# Reshaping a minibinder against a PepSY-like domain protein

The starting design is a helical minibinder of 66 residues, set against a beta-lactamase-inhibitor-like PepSY-like domain-containing protein from Bacteroidota.

Target: MKKILSITLMMLAFAAGTSAQQLEKLFEKYMEDERFNYVYQKKPGMVERLNDAGSPDLWVFEKSNASLGRRMLTLNGGEKSLEESFTREVETALKADKYEQVSIVRNGKNRVETYEKITDQGIAKVNFIKNPGNIMVTLNLYAQKK

Starting binder: SRAKAEYLRVVLKNAYPMIEAGVDVNLNIFLGKDADDVARQLKSAAKKGDEDRFEELSKDYIKQVA

The binder's first helix lies across the target's strands, where its Tyr7 and Asn14 form hydrogen bonds. Binder Lys13 makes a salt bridge with target Glu62, a loop reaches target Asn134, and the third helix meets target Trp59.

All structures and outcomes here are computed predictions, untested by experiment. Each round makes one substitution in the baseline, the best binder so far, and only improvements carry forward.

## Along the first helix

Arg9→Met replaces an arginine with no steady target contact. It is expected to leave the complex about as stable as before. Methionine reaches target Trp59, apparently to little benefit.

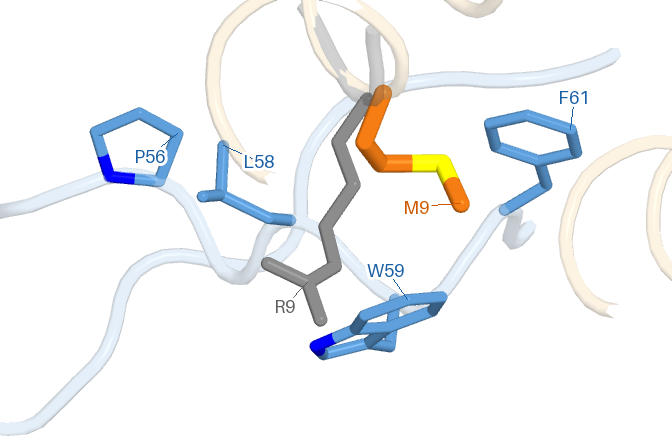
Arg9→Met near target Leu58 and Trp59, with the old side chain gray, the new one orange and target residues blue. Throughout, dashed lines are the polar contacts of just the one model drawn; the text goes by what most predictions agree on, which may be fewer bonds.

Glu6→Leu removes a charge that rests against target Val105. Through this substitution, predicted affinity holds steady. Leucine keeps that contact and adds target Pro56, while the binder shifts and gains hydrogen bonds to target Trp59 and Asn127. Extra contacts need not make a better design.

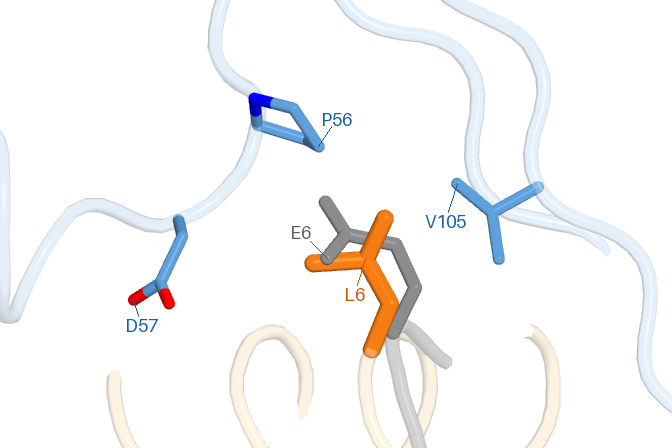
Glu6→Leu beside target Pro56 and Val105.

Val10→Met lengthens a side chain lying against target Val112 and Asn127. This variant is modelled to bind about the same. Methionine keeps both partners, suggesting room for a longer chain, although binder Lys13 loses its salt bridge to target Glu62.

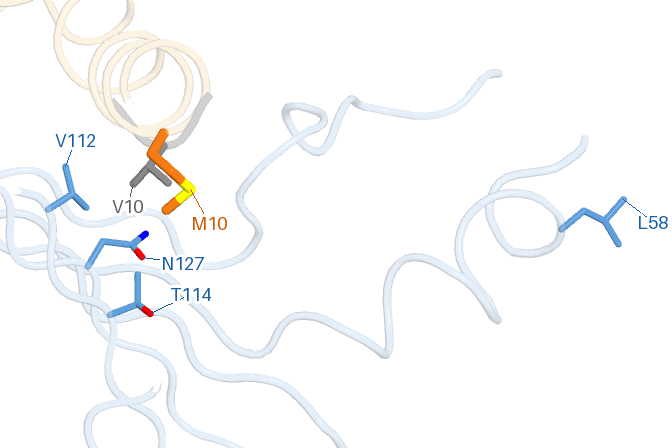
Val10→Met beside target Val112 and Asn127.

Asn14→Ser shortens a residue that touches target Met72, Ile129 and Met136 and hydrogen-bonds to Thr138. With serine present, predicted binding appears unaffected. Serine only grazes these residues, and the binder shifts, pairing its Glu55 with target Lys63, which may compensate. The starting design remains the baseline.

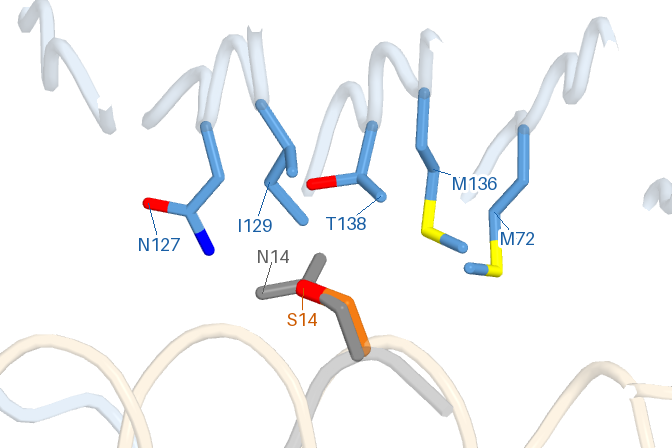
Asn14→Ser among target Met72, Ile129, Met136 and Thr138.

## The third helix and the first

Consider Glu51→Pro, at a third-helix position that only brushes target Trp59. It improves predicted binding and enters the baseline. Proline settles against target Met46 and Trp59, and its compact, nonpolar ring probably suits those neighbors better than a carboxylate does.

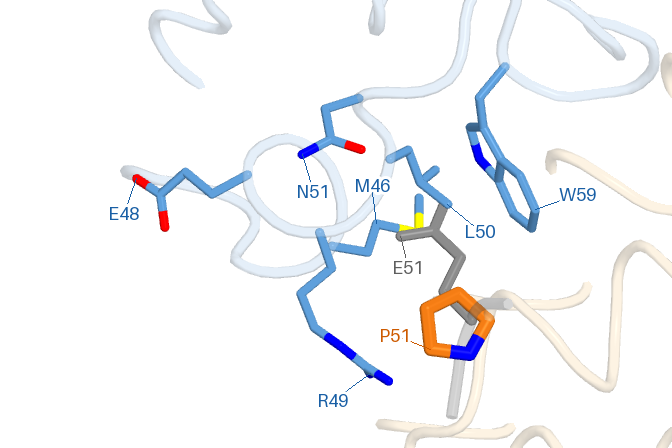
Glu51→Pro near target Met46, Arg49 and Trp59.

On the first helix, Tyr7→Phe removes the hydroxyl from a residue that touches target Asn107, Asn110 and Val112 and hydrogen-bonds to Asn110 and Asn131. For this variant, binding is predicted to deteriorate. The ring contacts survive but the hydrogen bonds do not, suggesting that these target amides favor a polar partner.

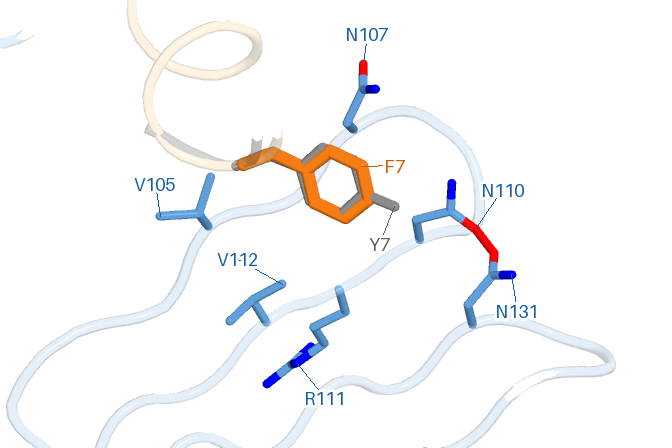
Tyr7→Phe among target Asn107, Asn110, Val112 and Asn131.

Tyr16→Leu replaces a ring that leans on target Trp59. It is expected to weaken the complex. Leucine touches target Met46 instead, probably a poor exchange for contact between aromatic rings.

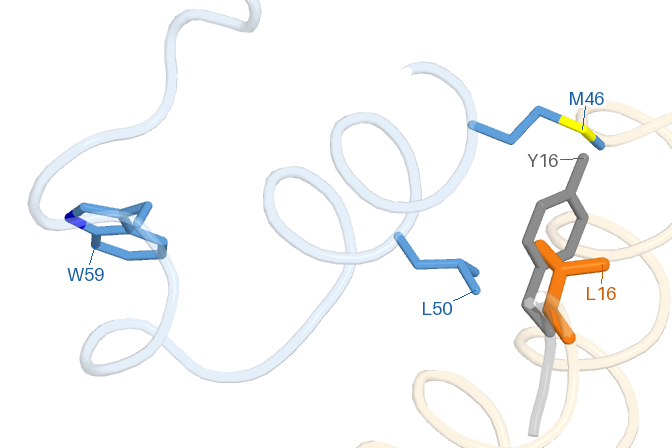
Tyr16→Leu near target Met46 and Trp59.

Arg9→Gly deletes a side chain that, in this baseline, touches target Leu58. Computed affinity holds steady, and the baseline keeps arginine. Glycine has no lasting target contact, so this position seems to contribute little.

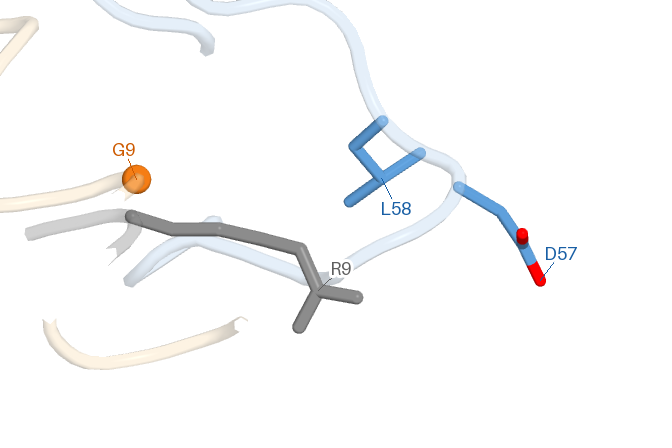
Arg9→Gly beside target Asp57 and Leu58.

Asn14→Leu puts a hydrocarbon where the amide meets target Ile129 and Met136 and hydrogen-bonds to Thr138. This variant is modelled to bind worse. Leucine touches target Asn127 and Ile129 without the hydrogen bond, and binder Val10 and Met18 lose contacts. Since serine is tolerated, the likely trouble is nonpolar bulk in a partly polar site, beyond the missing bond.

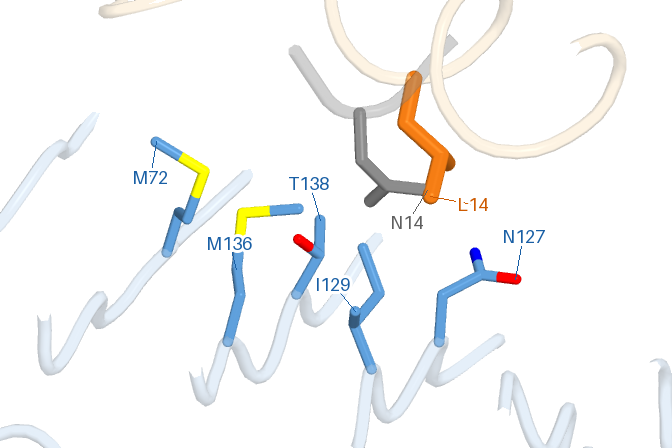
Asn14→Leu among target Asn127, Ile129, Met136 and Thr138.

Pro51→Trp greatly enlarges the residue nestled against target Met46 and Trp59. In its presence, predicted binding appears diminished. Tryptophan only skims target Met46 and Arg49, and the binder shifts, gaining contacts elsewhere while its Glu55 leaves target Trp59. The indole may be too large for the space proline fills.

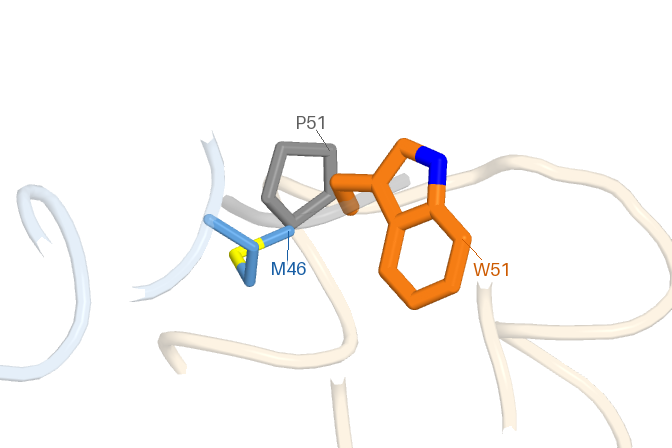
Pro51→Trp near target Met46, with the old binder laid onto the new pose.

## The loop and first helix over the target's strands

Now take Phe30→Tyr, which adds a hydroxyl to a loop residue touching target Asn131 and Asn134. It improves predicted binding and joins Pro51 in the baseline. Tyrosine both touches and hydrogen-bonds to target Asn134, and that bond is the likely source of the gain.

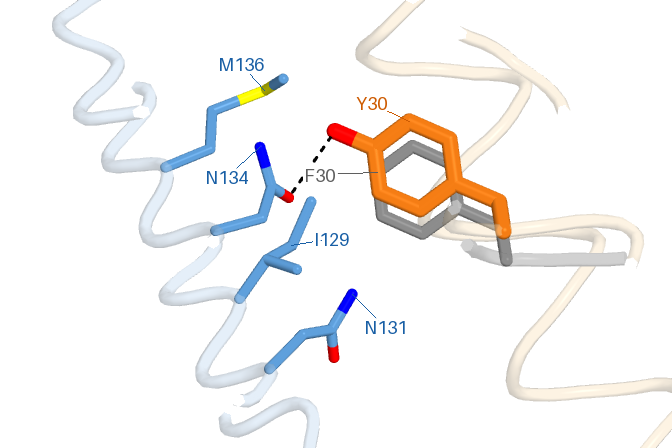
Phe30→Tyr beside target Asn131 and Asn134.

Tyr30→Met swaps the ring bonded to target Asn134 for a flexible chain. For this variant, modelled binding deteriorates. Methionine touches target Ile129 and Asn134 but makes no hydrogen bond, and binder Pro51 loses target Met46. Nonpolar contact alone seems unable to replace tyrosine.

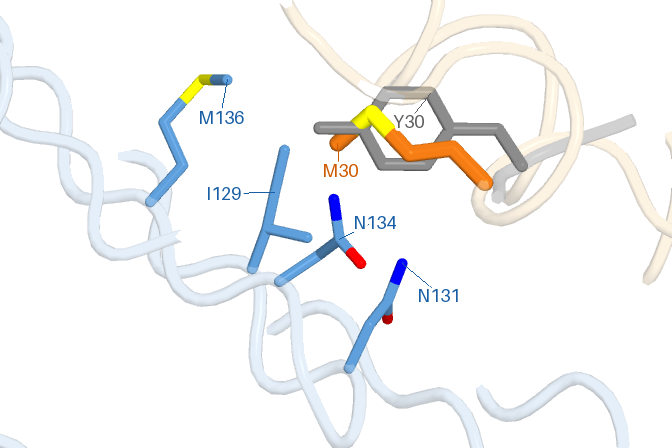
Tyr30→Met beside target Ile129 and Asn134.

Asn14→Leu returns on this baseline, where asparagine touches target Asn127, Ile129 and Met136 and hydrogen-bonds to Thr138. It is expected to weaken the complex. Leucine reaches target Asn127, Ile129 and Thr138 but cannot hydrogen-bond through its side chain. Binder Val10 and Met18 again lose contacts, consistent with a poor fit.

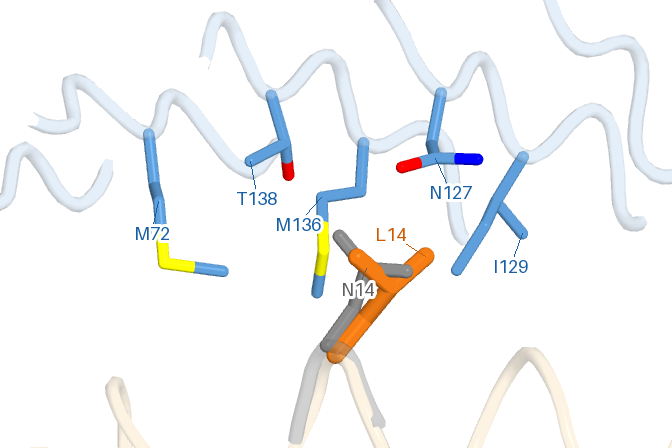
Asn14→Leu near target Asn127, Ile129 and Thr138.

Tyr7→Phe is also repeated, with tyrosine now touching target Asn107, Asn110, Val112 and Asn131 and hydrogen-bonding to the last. Through this substitution, predicted affinity falls. Phenylalanine keeps all but target Asn131, again pointing to the hydroxyl, even though binder Tyr30 picks up contact with that residue.

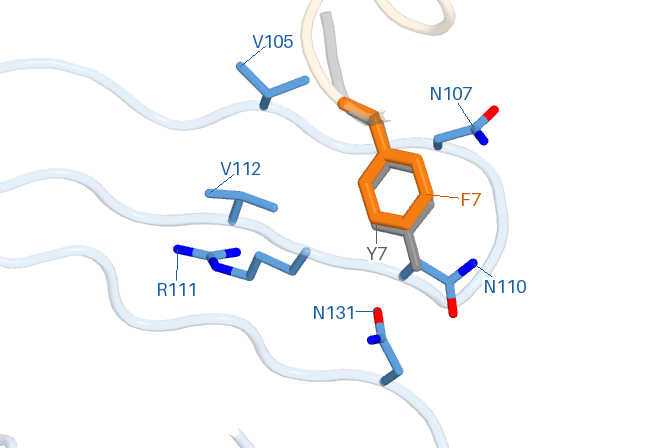
Tyr7→Phe near target Asn107, Asn110, Val112 and Asn131.

Tyr30→Asp places a short acid where the ring touches and hydrogen-bonds to target Asn134. This variant is modelled to bind far worse. Aspartate hydrogen-bonds to target Asn131 but abandons Asn134. Losing the ring's surface while drawing a charge partly out of water probably costs much more than that bond repays.

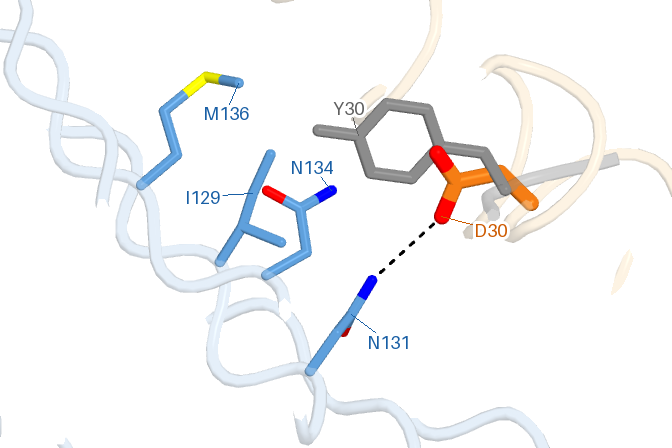
Tyr30→Asp beside target Asn131 and Asn134.

Asn14→Ile brings a branched hydrocarbon to the position that touches target Asn127, Ile129 and Met136 and bonds to Thr138. With isoleucine present, predicted binding appears diminished. It retains only target Asn127 and Ile129, and binder Val10, Met18 and Ala21 lose contacts, despite gains elsewhere. Like leucine, it seems to disturb how the helix sits.

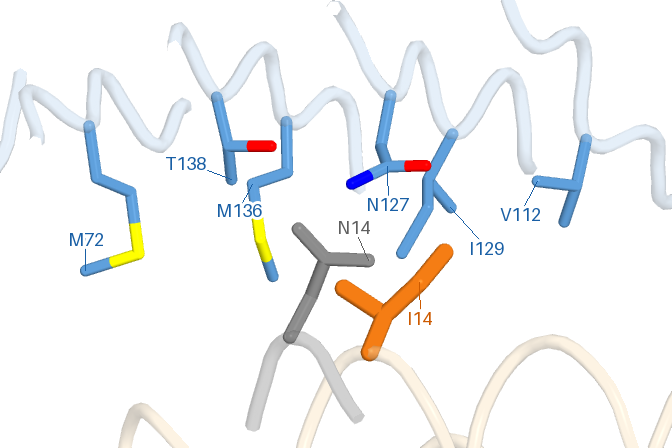
Asn14→Ile among target Asn127, Ile129, Met136 and Thr138.

## The first helix beside target Arg70

Consider Pro17→Tyr, which replaces a proline resting against target Arg70 and Met72. It improves predicted binding and is carried forward. Tyrosine keeps both contacts and adds hydrogen bonds to target Trp59 and Arg70. That reach probably explains the gain, and removing a proline may also steady the helix.

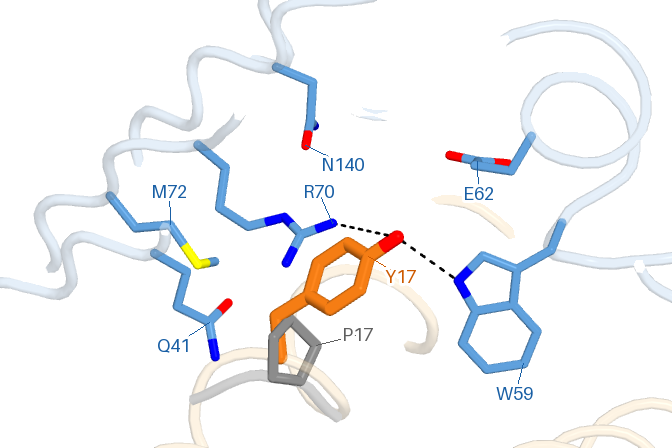
Pro17→Tyr among target Trp59, Arg70 and Met72.

Tyr17→Gln puts a flexible amide in place of the ring that touches target Arg70 and Met72 and bonds to Trp59 and Arg70. For this variant, binding is predicted to deteriorate. Glutamine keeps the target Arg70 and Met72 interactions but bonds to Glu62 instead of Trp59, suggesting that the ring or its link to Trp59 matters.

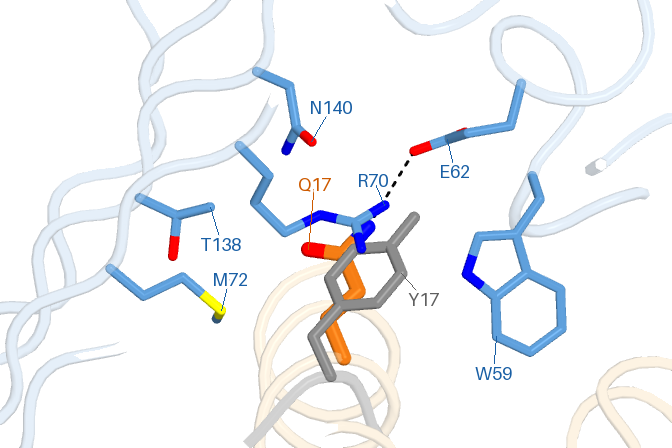
Tyr17→Gln among target Trp59, Glu62, Arg70 and Met72.

Tyr17→Asp introduces a negative charge where tyrosine links target Trp59 and Arg70. It is expected to weaken the complex. Aspartate still touches target Met72 and forms a salt bridge with Arg70, but loses Trp59 and sits near the acidic Glu62. Binder Lys13 also approaches target Arg70, so repulsion may offset the new ion pair.

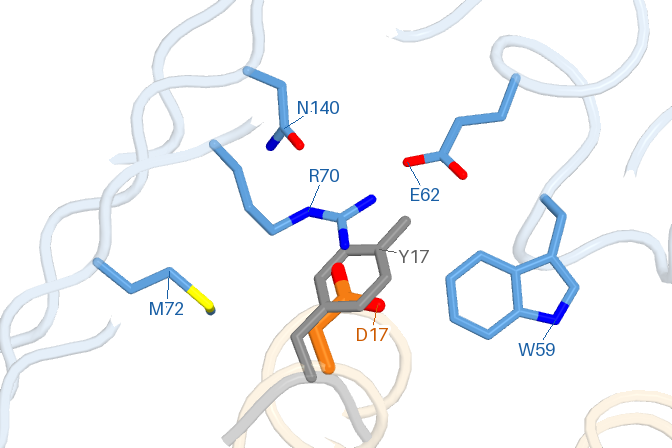
Tyr17→Asp near target Trp59, Glu62 and Arg70.

## The whole interface

The best design carries Pro17→Tyr + Phe30→Tyr + Glu51→Pro. It is predicted to bind far better than the starting design, with a confidently modelled interface.

Final binder: SRAKAEYLRVVLKNAYYMIEAGVDVNLNIYLGKDADDVARQLKSAAKKGDPDRFEELSKDYIKQVA

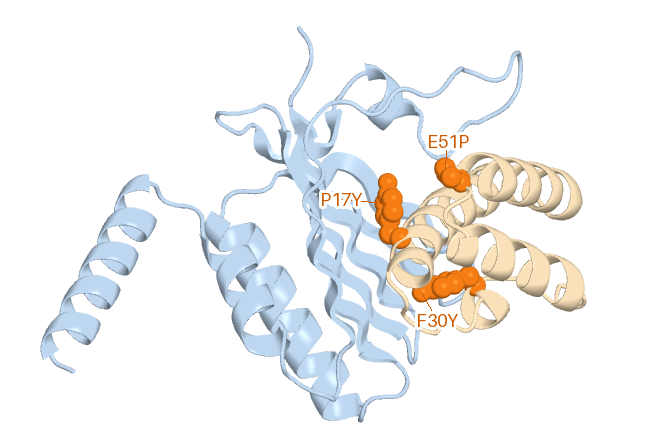
The final complex, with the target pale blue, the binder pale orange and side chains that differ from the start as orange spheres.

The predictions favor tyrosines at binder positions 7, 17 and 30, each combining ring contact with hydrogen bonding: Tyr7 to target Asn110 and Asn131, Tyr17 to target Trp59 and Arg70, and Tyr30 to target Asn134. They also favor a small polar residue at binder position 14, and an aromatic at 16 and a compact proline at 51 against target Trp59. Binder Val10, Val11 and Met18 supply nonpolar contact across the strands, while positions 6, 9 and 10 tolerate the substitutions tried.

They disfavor removing the hydrogen-bonding hydroxyls, placing bulky nonpolar residues at 14 or tryptophan at 51, and trading the tyrosines at 17 or 30 for flexible or acidic side chains, above all aspartate at 30.